The target is a DNA-binding helix-turn-helix domain-containing protein from Alphaproteobacteria, and the sequence used here may be just one of its domains.

Target sequence: MLNEGLGAVVEKYLRRFYDEAAEAAEQANVYDFVIEEVERRLISVTLDVAKGNRLKTAKILGLNRNTLLKKMRRLDLDDKWIEKRAVERKPLLRERKRK

The starting design is an 88-residue minibinder: GLSEEELKDEVLGPYGPRVREAAERLKEASKEEAKRIARELAEEMSPTSAFFSLLLFAPEIEAHGEEARRAFREALAELIRLWAERRR

This is the structural model for those sequences.
Amino acid sequence: MLNEGLGAVVEKYLRRFYDEAAEAAEQANVYDFVIEEVERRLISVTLDVAKGNRLKTAKILGLNRNTLLKKMRRLDLDDKWIEKRAVERKPLLRERKRK
Amino acid sequence: GLSEEELKDEVLGPYGPRVREAAERLKEASKEEAKRIARELAEEMSPTSAFFSLLLFAPEIEAHGEEARRAFREALAELIRLWAERRR
Repeated sequence: MLNEGLGAVVEKYLRRFYDEAAEAAEQANVYDFVIEEVERRLISVTLDVAKGNRLKTAKILGLNRNTLLKKMRRLDLDDKWIEKRAVERKPLLRERKRK
Repeated sequence: GLSEEELKDEVLGPYGPRVREAAERLKEASKEEAKRIARELAEEMSPTSAFFSLLLFAPEIEAHGEEARRAFREALAELIRLWAERRR
């Protein structure tokens, strides 16, 4: 499934990021740019695990509910996004079917 | 295990077909067309998501030639610029 550890995968992506966009990256807040995407993915996958349940998602993530809702709003993770991911969940379910 | 294409699909999530289409167009794009492609993606999804999703296609686009590589880098730079603008 994963041929590399999480840290190695992240490092490969970051090296490619700088390879392709070094000059533009020097003009931007790279920390926020990268963390925003990581946060979006973490919350999105946890929402999948919790089947859209915000309270359960917050509990899994170790956040209070209001903090999670604020992050979801900032990251554009609204009901429309959740419904769209439910339709596209087949790639994730394909992983689960191997169990 | 998953094929390279299946892994890309899993990582791309709900915007996968749209980003794949954009990546294909970048192979033949001018500088101005690349900026337009980036702006279109940024209207449909977060610029950070568009950026890292497109980044998956870097080897494929770079193999297409130097013009494709330049267009690709232009689109990525535009996404960073748009993201920075939206934060103000």

The site is mostly helical. Target residues Y13, F17, A21, A24, F33 and V34 form a nonpolar patch, bordered by the charged R16, E20, D32, E36, E37 and R40, with W81, K84 and R85 making up a further surface. The binder meets the patch with its fourth and fifth helices. All structures and binding effects described here are computational predictions, not experimental measurements. Each round makes replacements in the binder and compares the result with the baseline, the best design up to that point.

Round 1 tests E10→I + T48→S. Binder E10 rests on target L92 near the like-charged E95, while T48 lies against target F33 and E36 and hydrogen-bonds to E37 and R40. The pair is predicted to leave the binder about as potent as the baseline, which stands. I10 makes no stable contact. S48 keeps F33 and bonds to E36 and R40, so the retained hydroxyl may offset the bonds that it and binder S49 lose to E37.

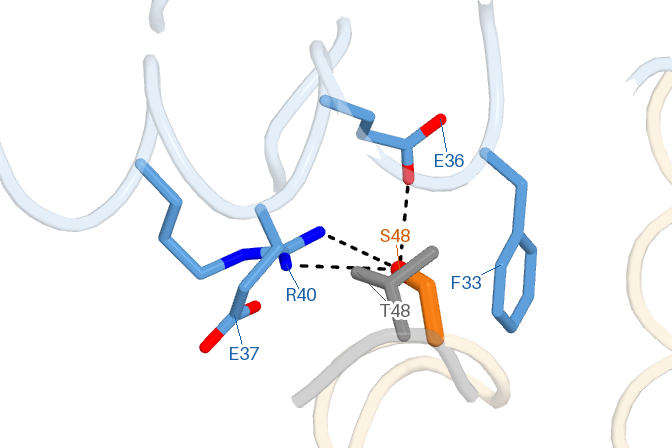
T48→S beside target F33, E36, E37 and R40, with the old side chain gray, the new one orange and target residues blue. Here and below, any dashes link polar atoms that lie close in one sampled model; the text goes by what most predictions agree on, which may be fewer bonds.

Round 2 tests S49→N + I80→V. Binder S49 hydrogen-bonds to target E37 and R40, and I80 contacts F17, A24 and F33. Introducing both leaves predicted binding roughly intact, and the baseline is kept. N49 leans on target R40 and bonds to D76, while the shorter V80 no longer reaches F17. Gains elsewhere, including binder A84 against target A28, may balance the losses.

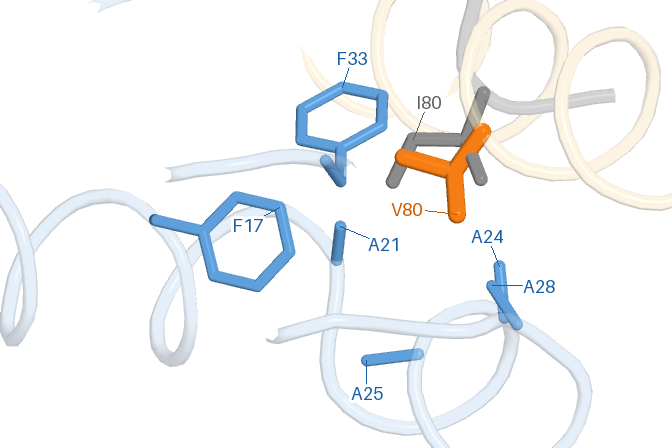
I80→V among target F17, A24 and F33.

Round 3 tests S46→P + F51→Y. Binder S46 hydrogen-bonds to target R40, and F51 sits against F17, A21 and F33. With these introduced, predicted affinity falls, and neither is retained. P46 touches R40 but has no hydroxyl to bond with it, and Y51 loses A21, perhaps because its added hydroxyl fits the nonpolar patch poorly. Either could be responsible.

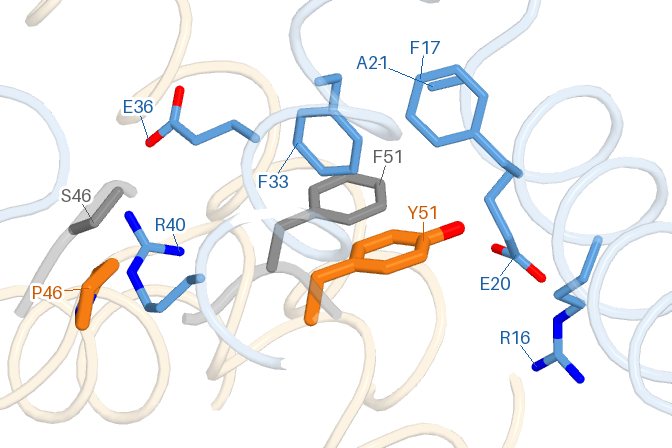
S46→P + F51→Y with target F17, A21, F33 and R40.

Round 4 tests G13→A + L55→F. Binder G13 only grazes target R85, whereas L55 lies across R16, F17 and E20. The variant is expected to be about as potent as the baseline and does not displace it. A13 meets target R85, E88 and R89, and F55 adds Y13, but binder T48 and S49 lose their bonds to E37. A larger nonpolar side chain at 55 seems to be tolerated.

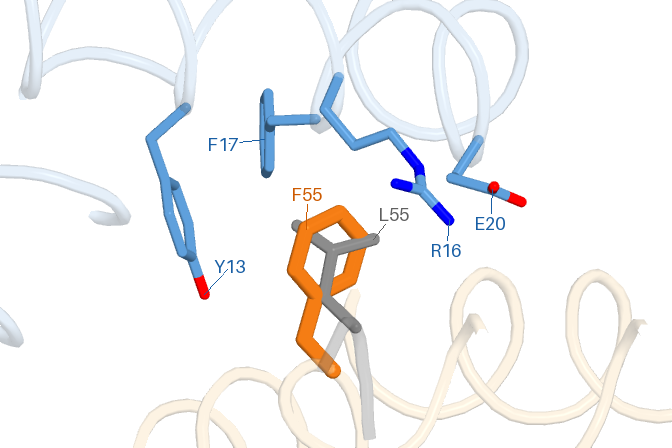
L55→F against target Y13, R16, F17 and E20.

Round 5 tests L7→D + R18→E, where neither original residue has a lasting contact with the target. Introducing them raises predicted binding, and this variant becomes the baseline. D7 remains unengaged, but E18 forms a salt bridge with target K84, and binder A58 and R69 now engage target E20. Reversing a positive charge near a lysine is a plausible cause, although the two replacements are not tested apart.

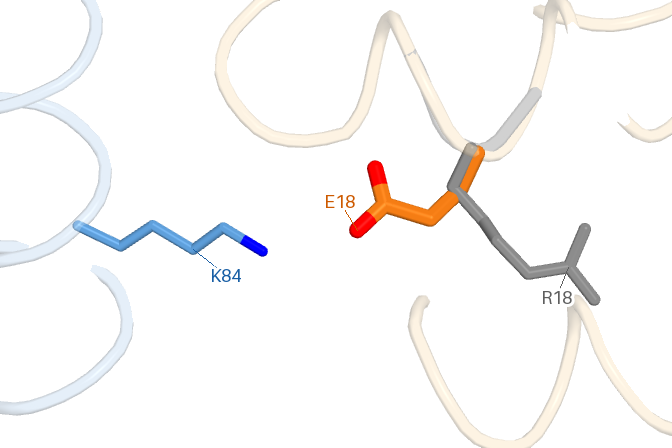
R18→E beside target K84.

Round 6 tests S46→E + F51→Y, again replacing the serine bonded to target R40 and the phenylalanine on F17, A21 and F33. Predicted affinity falls sharply, and the baseline holds. No reliable binding arrangement emerges, so new contacts cannot be read. Glutamate may be repelled by the acidic residues around target R40, and the tyrosine may again fit poorly.

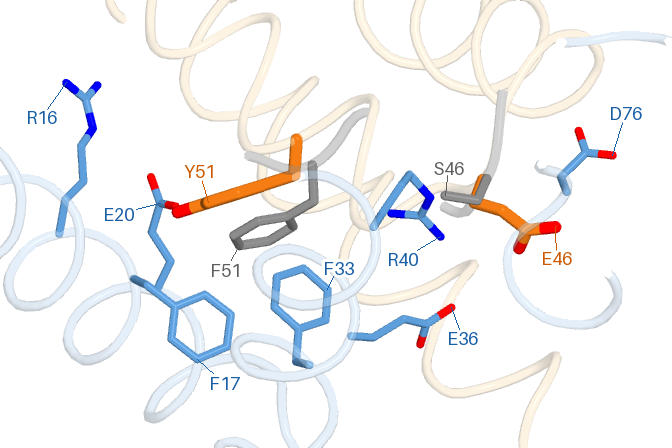
S46→E + F51→Y near target F17, F33, E36, R40 and D76.

Round 7 tests V11→E + L76→R. Binder V11 makes a backbone hydrogen bond to target R41, and L76 lies against E20. The pair is predicted to render the binder far less potent and is discarded. The complex cannot be modelled with confidence. Although arginine might pair with E20, both replacements put charge in place of nonpolar side chains, which could disturb the binder's own packing.

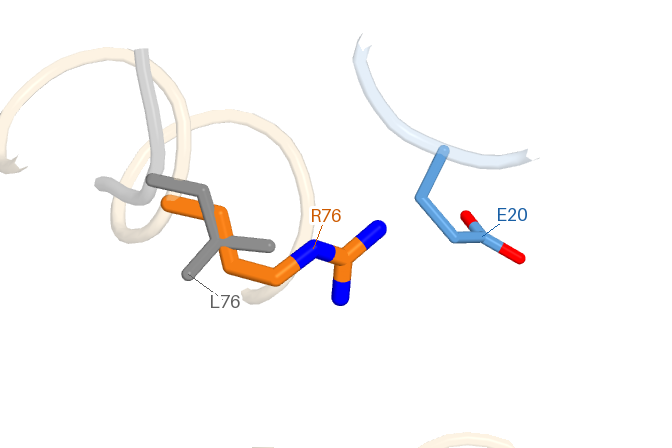
L76→R next to target E20.

Round 8 tests L55→P + W83→H. Binder L55 covers target R16, F17 and E20, while W83 contacts N29, D32 and F33 and hydrogen-bonds to E36. Introducing these greatly lowers predicted binding, so the baseline is unchanged. The binder's placement becomes uncertain. Proline probably distorts the fourth helix, and histidine offers much less surface than tryptophan.

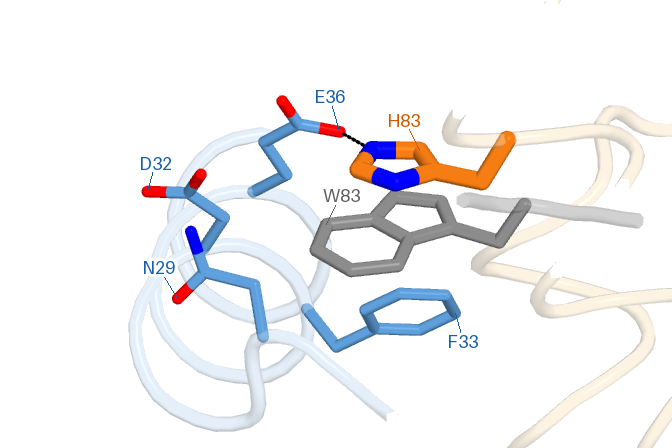
W83→H with target N29, D32, F33 and E36.

Round 9 tests E10→I + I80→V. In the present baseline, binder E10 has no persistent target contact and I80 touches A24 and F33. With the pair introduced, computed affinity drops, and it is set aside. I10 stays free and V80 keeps the same partners, while binder A58 loses target E20. The contacts do little to explain the decline. Each replacement appeared earlier in a neutral pair, so tolerance may depend on context.

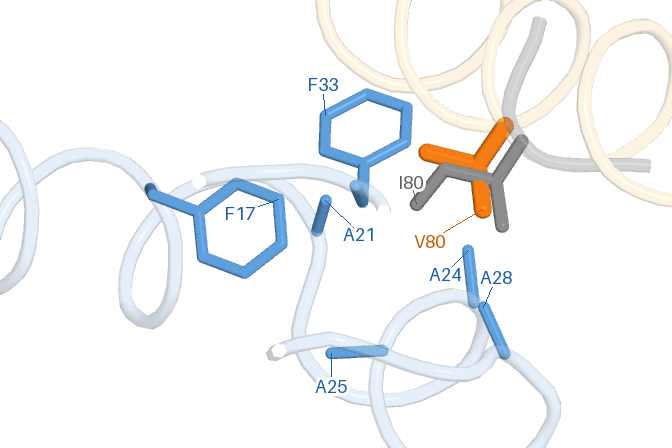
I80→V facing target F17, A24 and F33.

Round 10 tests E6→H + R87→E. Binder E6 has no settled partner on the target, whereas R87 forms a salt bridge with D32. The resulting binder is predicted to be less potent and is not kept. H6 finds no partner either. E87 gives up the bridge and sits near target E36, and the bridge from binder R69 to target E20 also disappears. Exchanging attraction for repulsion at this acidic edge is the likely cost.

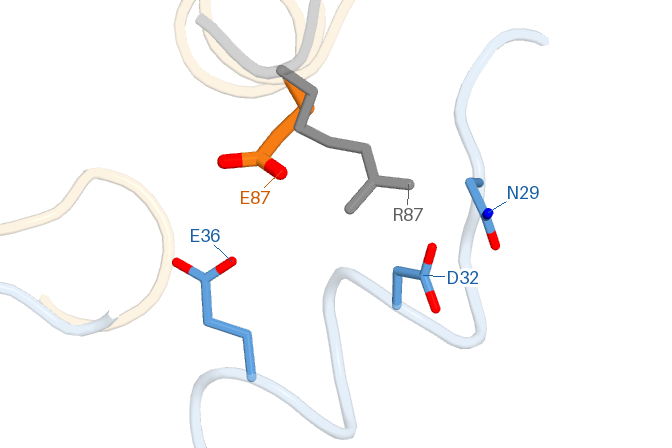
R87→E near target N29, D32 and E36.

Round 11 tests L56→A + A84→I. Binder L56 touches target Y13, and A84 makes no consistent contact. Introducing both increases predicted binding, giving a new baseline. A56 still meets Y13, and I84 reaches target Q27 and A28. Binder L55 gains Y13 and a backbone hydrogen bond to R16. Less bulk at 56 may let the fourth helix settle while more bulk at 84 extends the interface, though their shares are unknown.

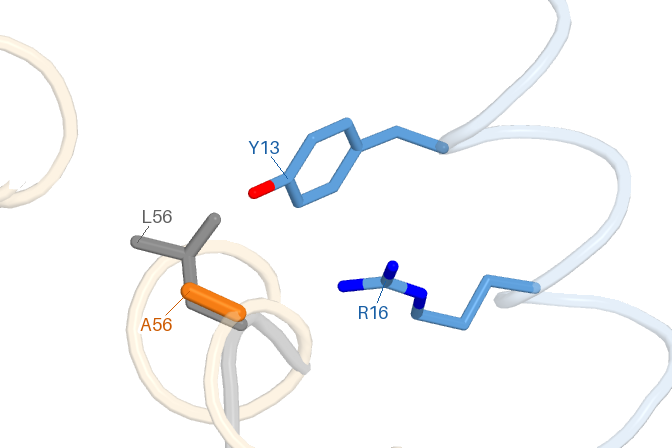
L56→A beside target Y13 and R16.

Round 12 tests F52→Y + A56→M. Binder F52 nestles among target F17, F33, V34 and E37, and A56 touches Y13. With these introduced, predicted affinity falls steeply, and the baseline remains. Y52 loses F17 and V34. M56 keeps Y13, but binder L55 loses its bond to target R16. A hydroxyl in the nonpolar patch, renewed bulk at 56, or both may unseat the helix.

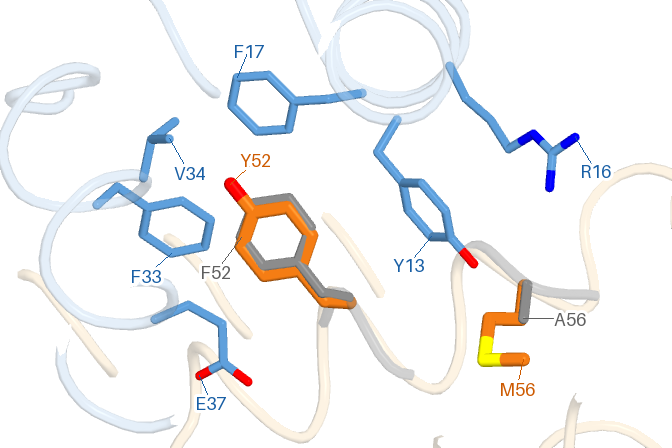
F52→Y + A56→M with target Y13, F17, F33, V34 and E37.

Round 13 tests L55→D + R88→L. Binder L55 now spans target Y13, R16, F17 and E20, while R88 has no regular target contact. The pair is expected to make the binder much less potent and is dropped. No dependable complex is obtained. Aspartate at 55 is the likelier cause, since it would bring a charge against F17 and close to the like-charged E20.

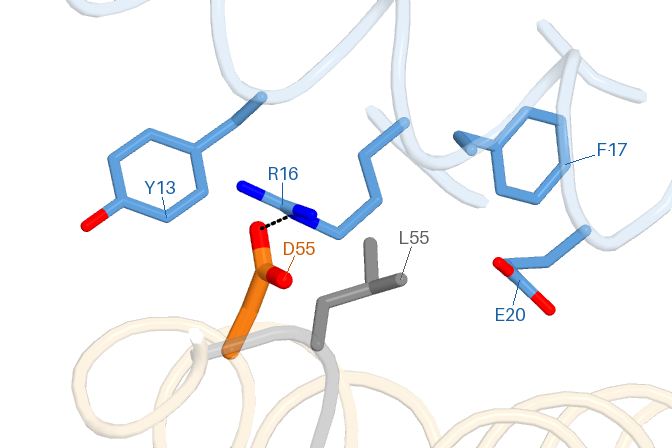
L55→D among target Y13, R16, F17 and E20.

Round 14 tests G13→R + F51→V. Binder G13 has no sustained target contact, and F51 lies on F17, A21 and F33. Introducing the two raises predicted binding, and both enter the baseline. R13 makes a backbone hydrogen bond to target R41, while V51 keeps F17 and F33 without reaching A21. Position 51 thus appears not to need a ring, although the gain could come from either replacement.

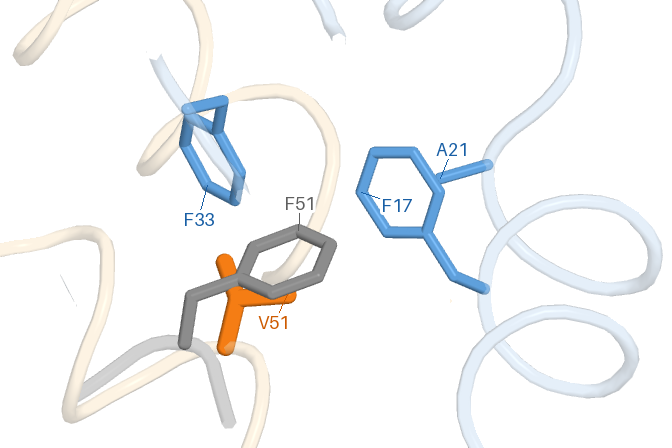
F51→V against target F17, A21 and F33.

Round 15 tests L55→K + R87→Y, replacing the leucine on target Y13, R16, F17 and E20 and the arginine paired with D32. Computed affinity falls heavily, and the baseline is retained. The binder has no trustworthy position on the target. Tyrosine cannot form the salt bridge, and lysine would place charge near target F17 and R16. Read with the aspartate variant, this suggests that position 55 suits neither sign of charge.

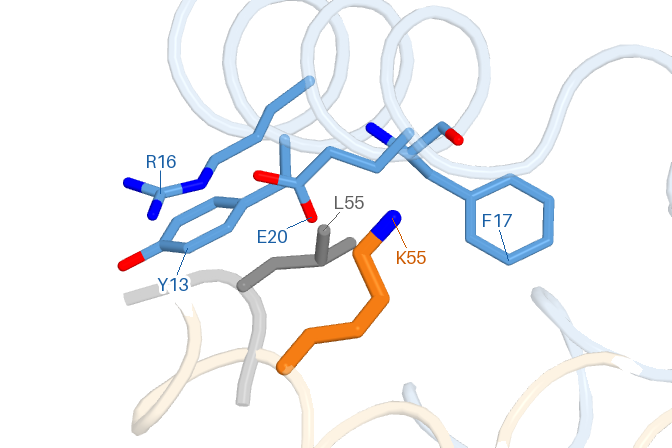
L55→K with target Y13, R16, F17 and E20.

Round 16 tests R13→W + S46→E. Binder R13 bonds to target R41 through the backbone, and S46 bonds to R40. The pair is predicted to render the binder less potent and is not adopted. W13 has no stable contact. E46 touches R40 without the hydrogen bond and lies near the acidic target E36 and D76, so lost bonds and repulsion probably both contribute.

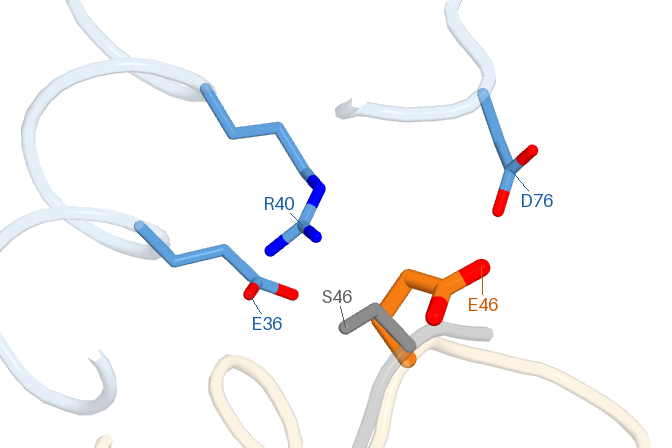
S46→E between target E36, R40 and D76.

The best design overall comes from round 14 and carries L7→D + G13→R + R18→E + F51→V + L56→A + A84→I. Its interface is modelled with confidence, and it is predicted to bind far better than the starting design.

Final sequence: GLSEEEDKDEVLRPYGPEVREAAERLKEASKEEAKRIARELAEEMSPTSAVFSLLAFAPEIEAHGEEARRAFREALAELIRLWIERRR

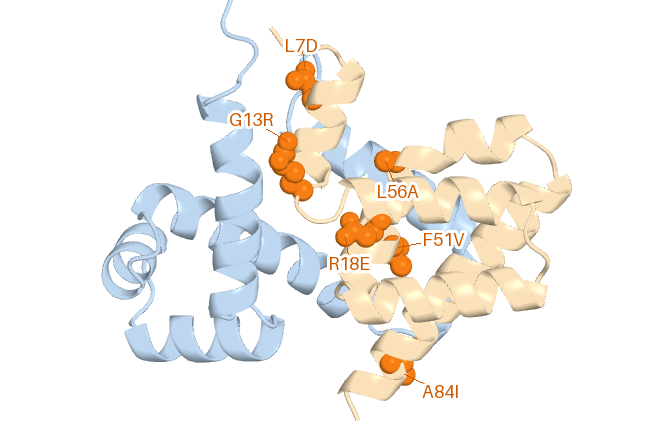
The whole final complex, with the target pale blue, the binder pale orange and side chains that differ from the start as orange spheres.

For this target, the predictions favor a nonpolar center with a well-matched polar rim, bearing in mind that every replacement was assessed in a pair. Binder V51, F52, L55, I80 and W83 cover the patch around target F17 and F33, flanked by a small residue at 56 and a larger nonpolar one at 84. At the rim, the favored design has small hydroxyl side chains at 46, 48 and 49 for target E37 and R40, arginines at 69, 73 and 87 for E20 and D32, glutamate at 18 for K84, and R13 with its backbone bond to R41. The predictions argue against tyrosine at 51 or 52, charge or proline at 55, and acidic residues at 46 or 87. More tentatively, they favor keeping 11 and 76 uncharged and 83 large.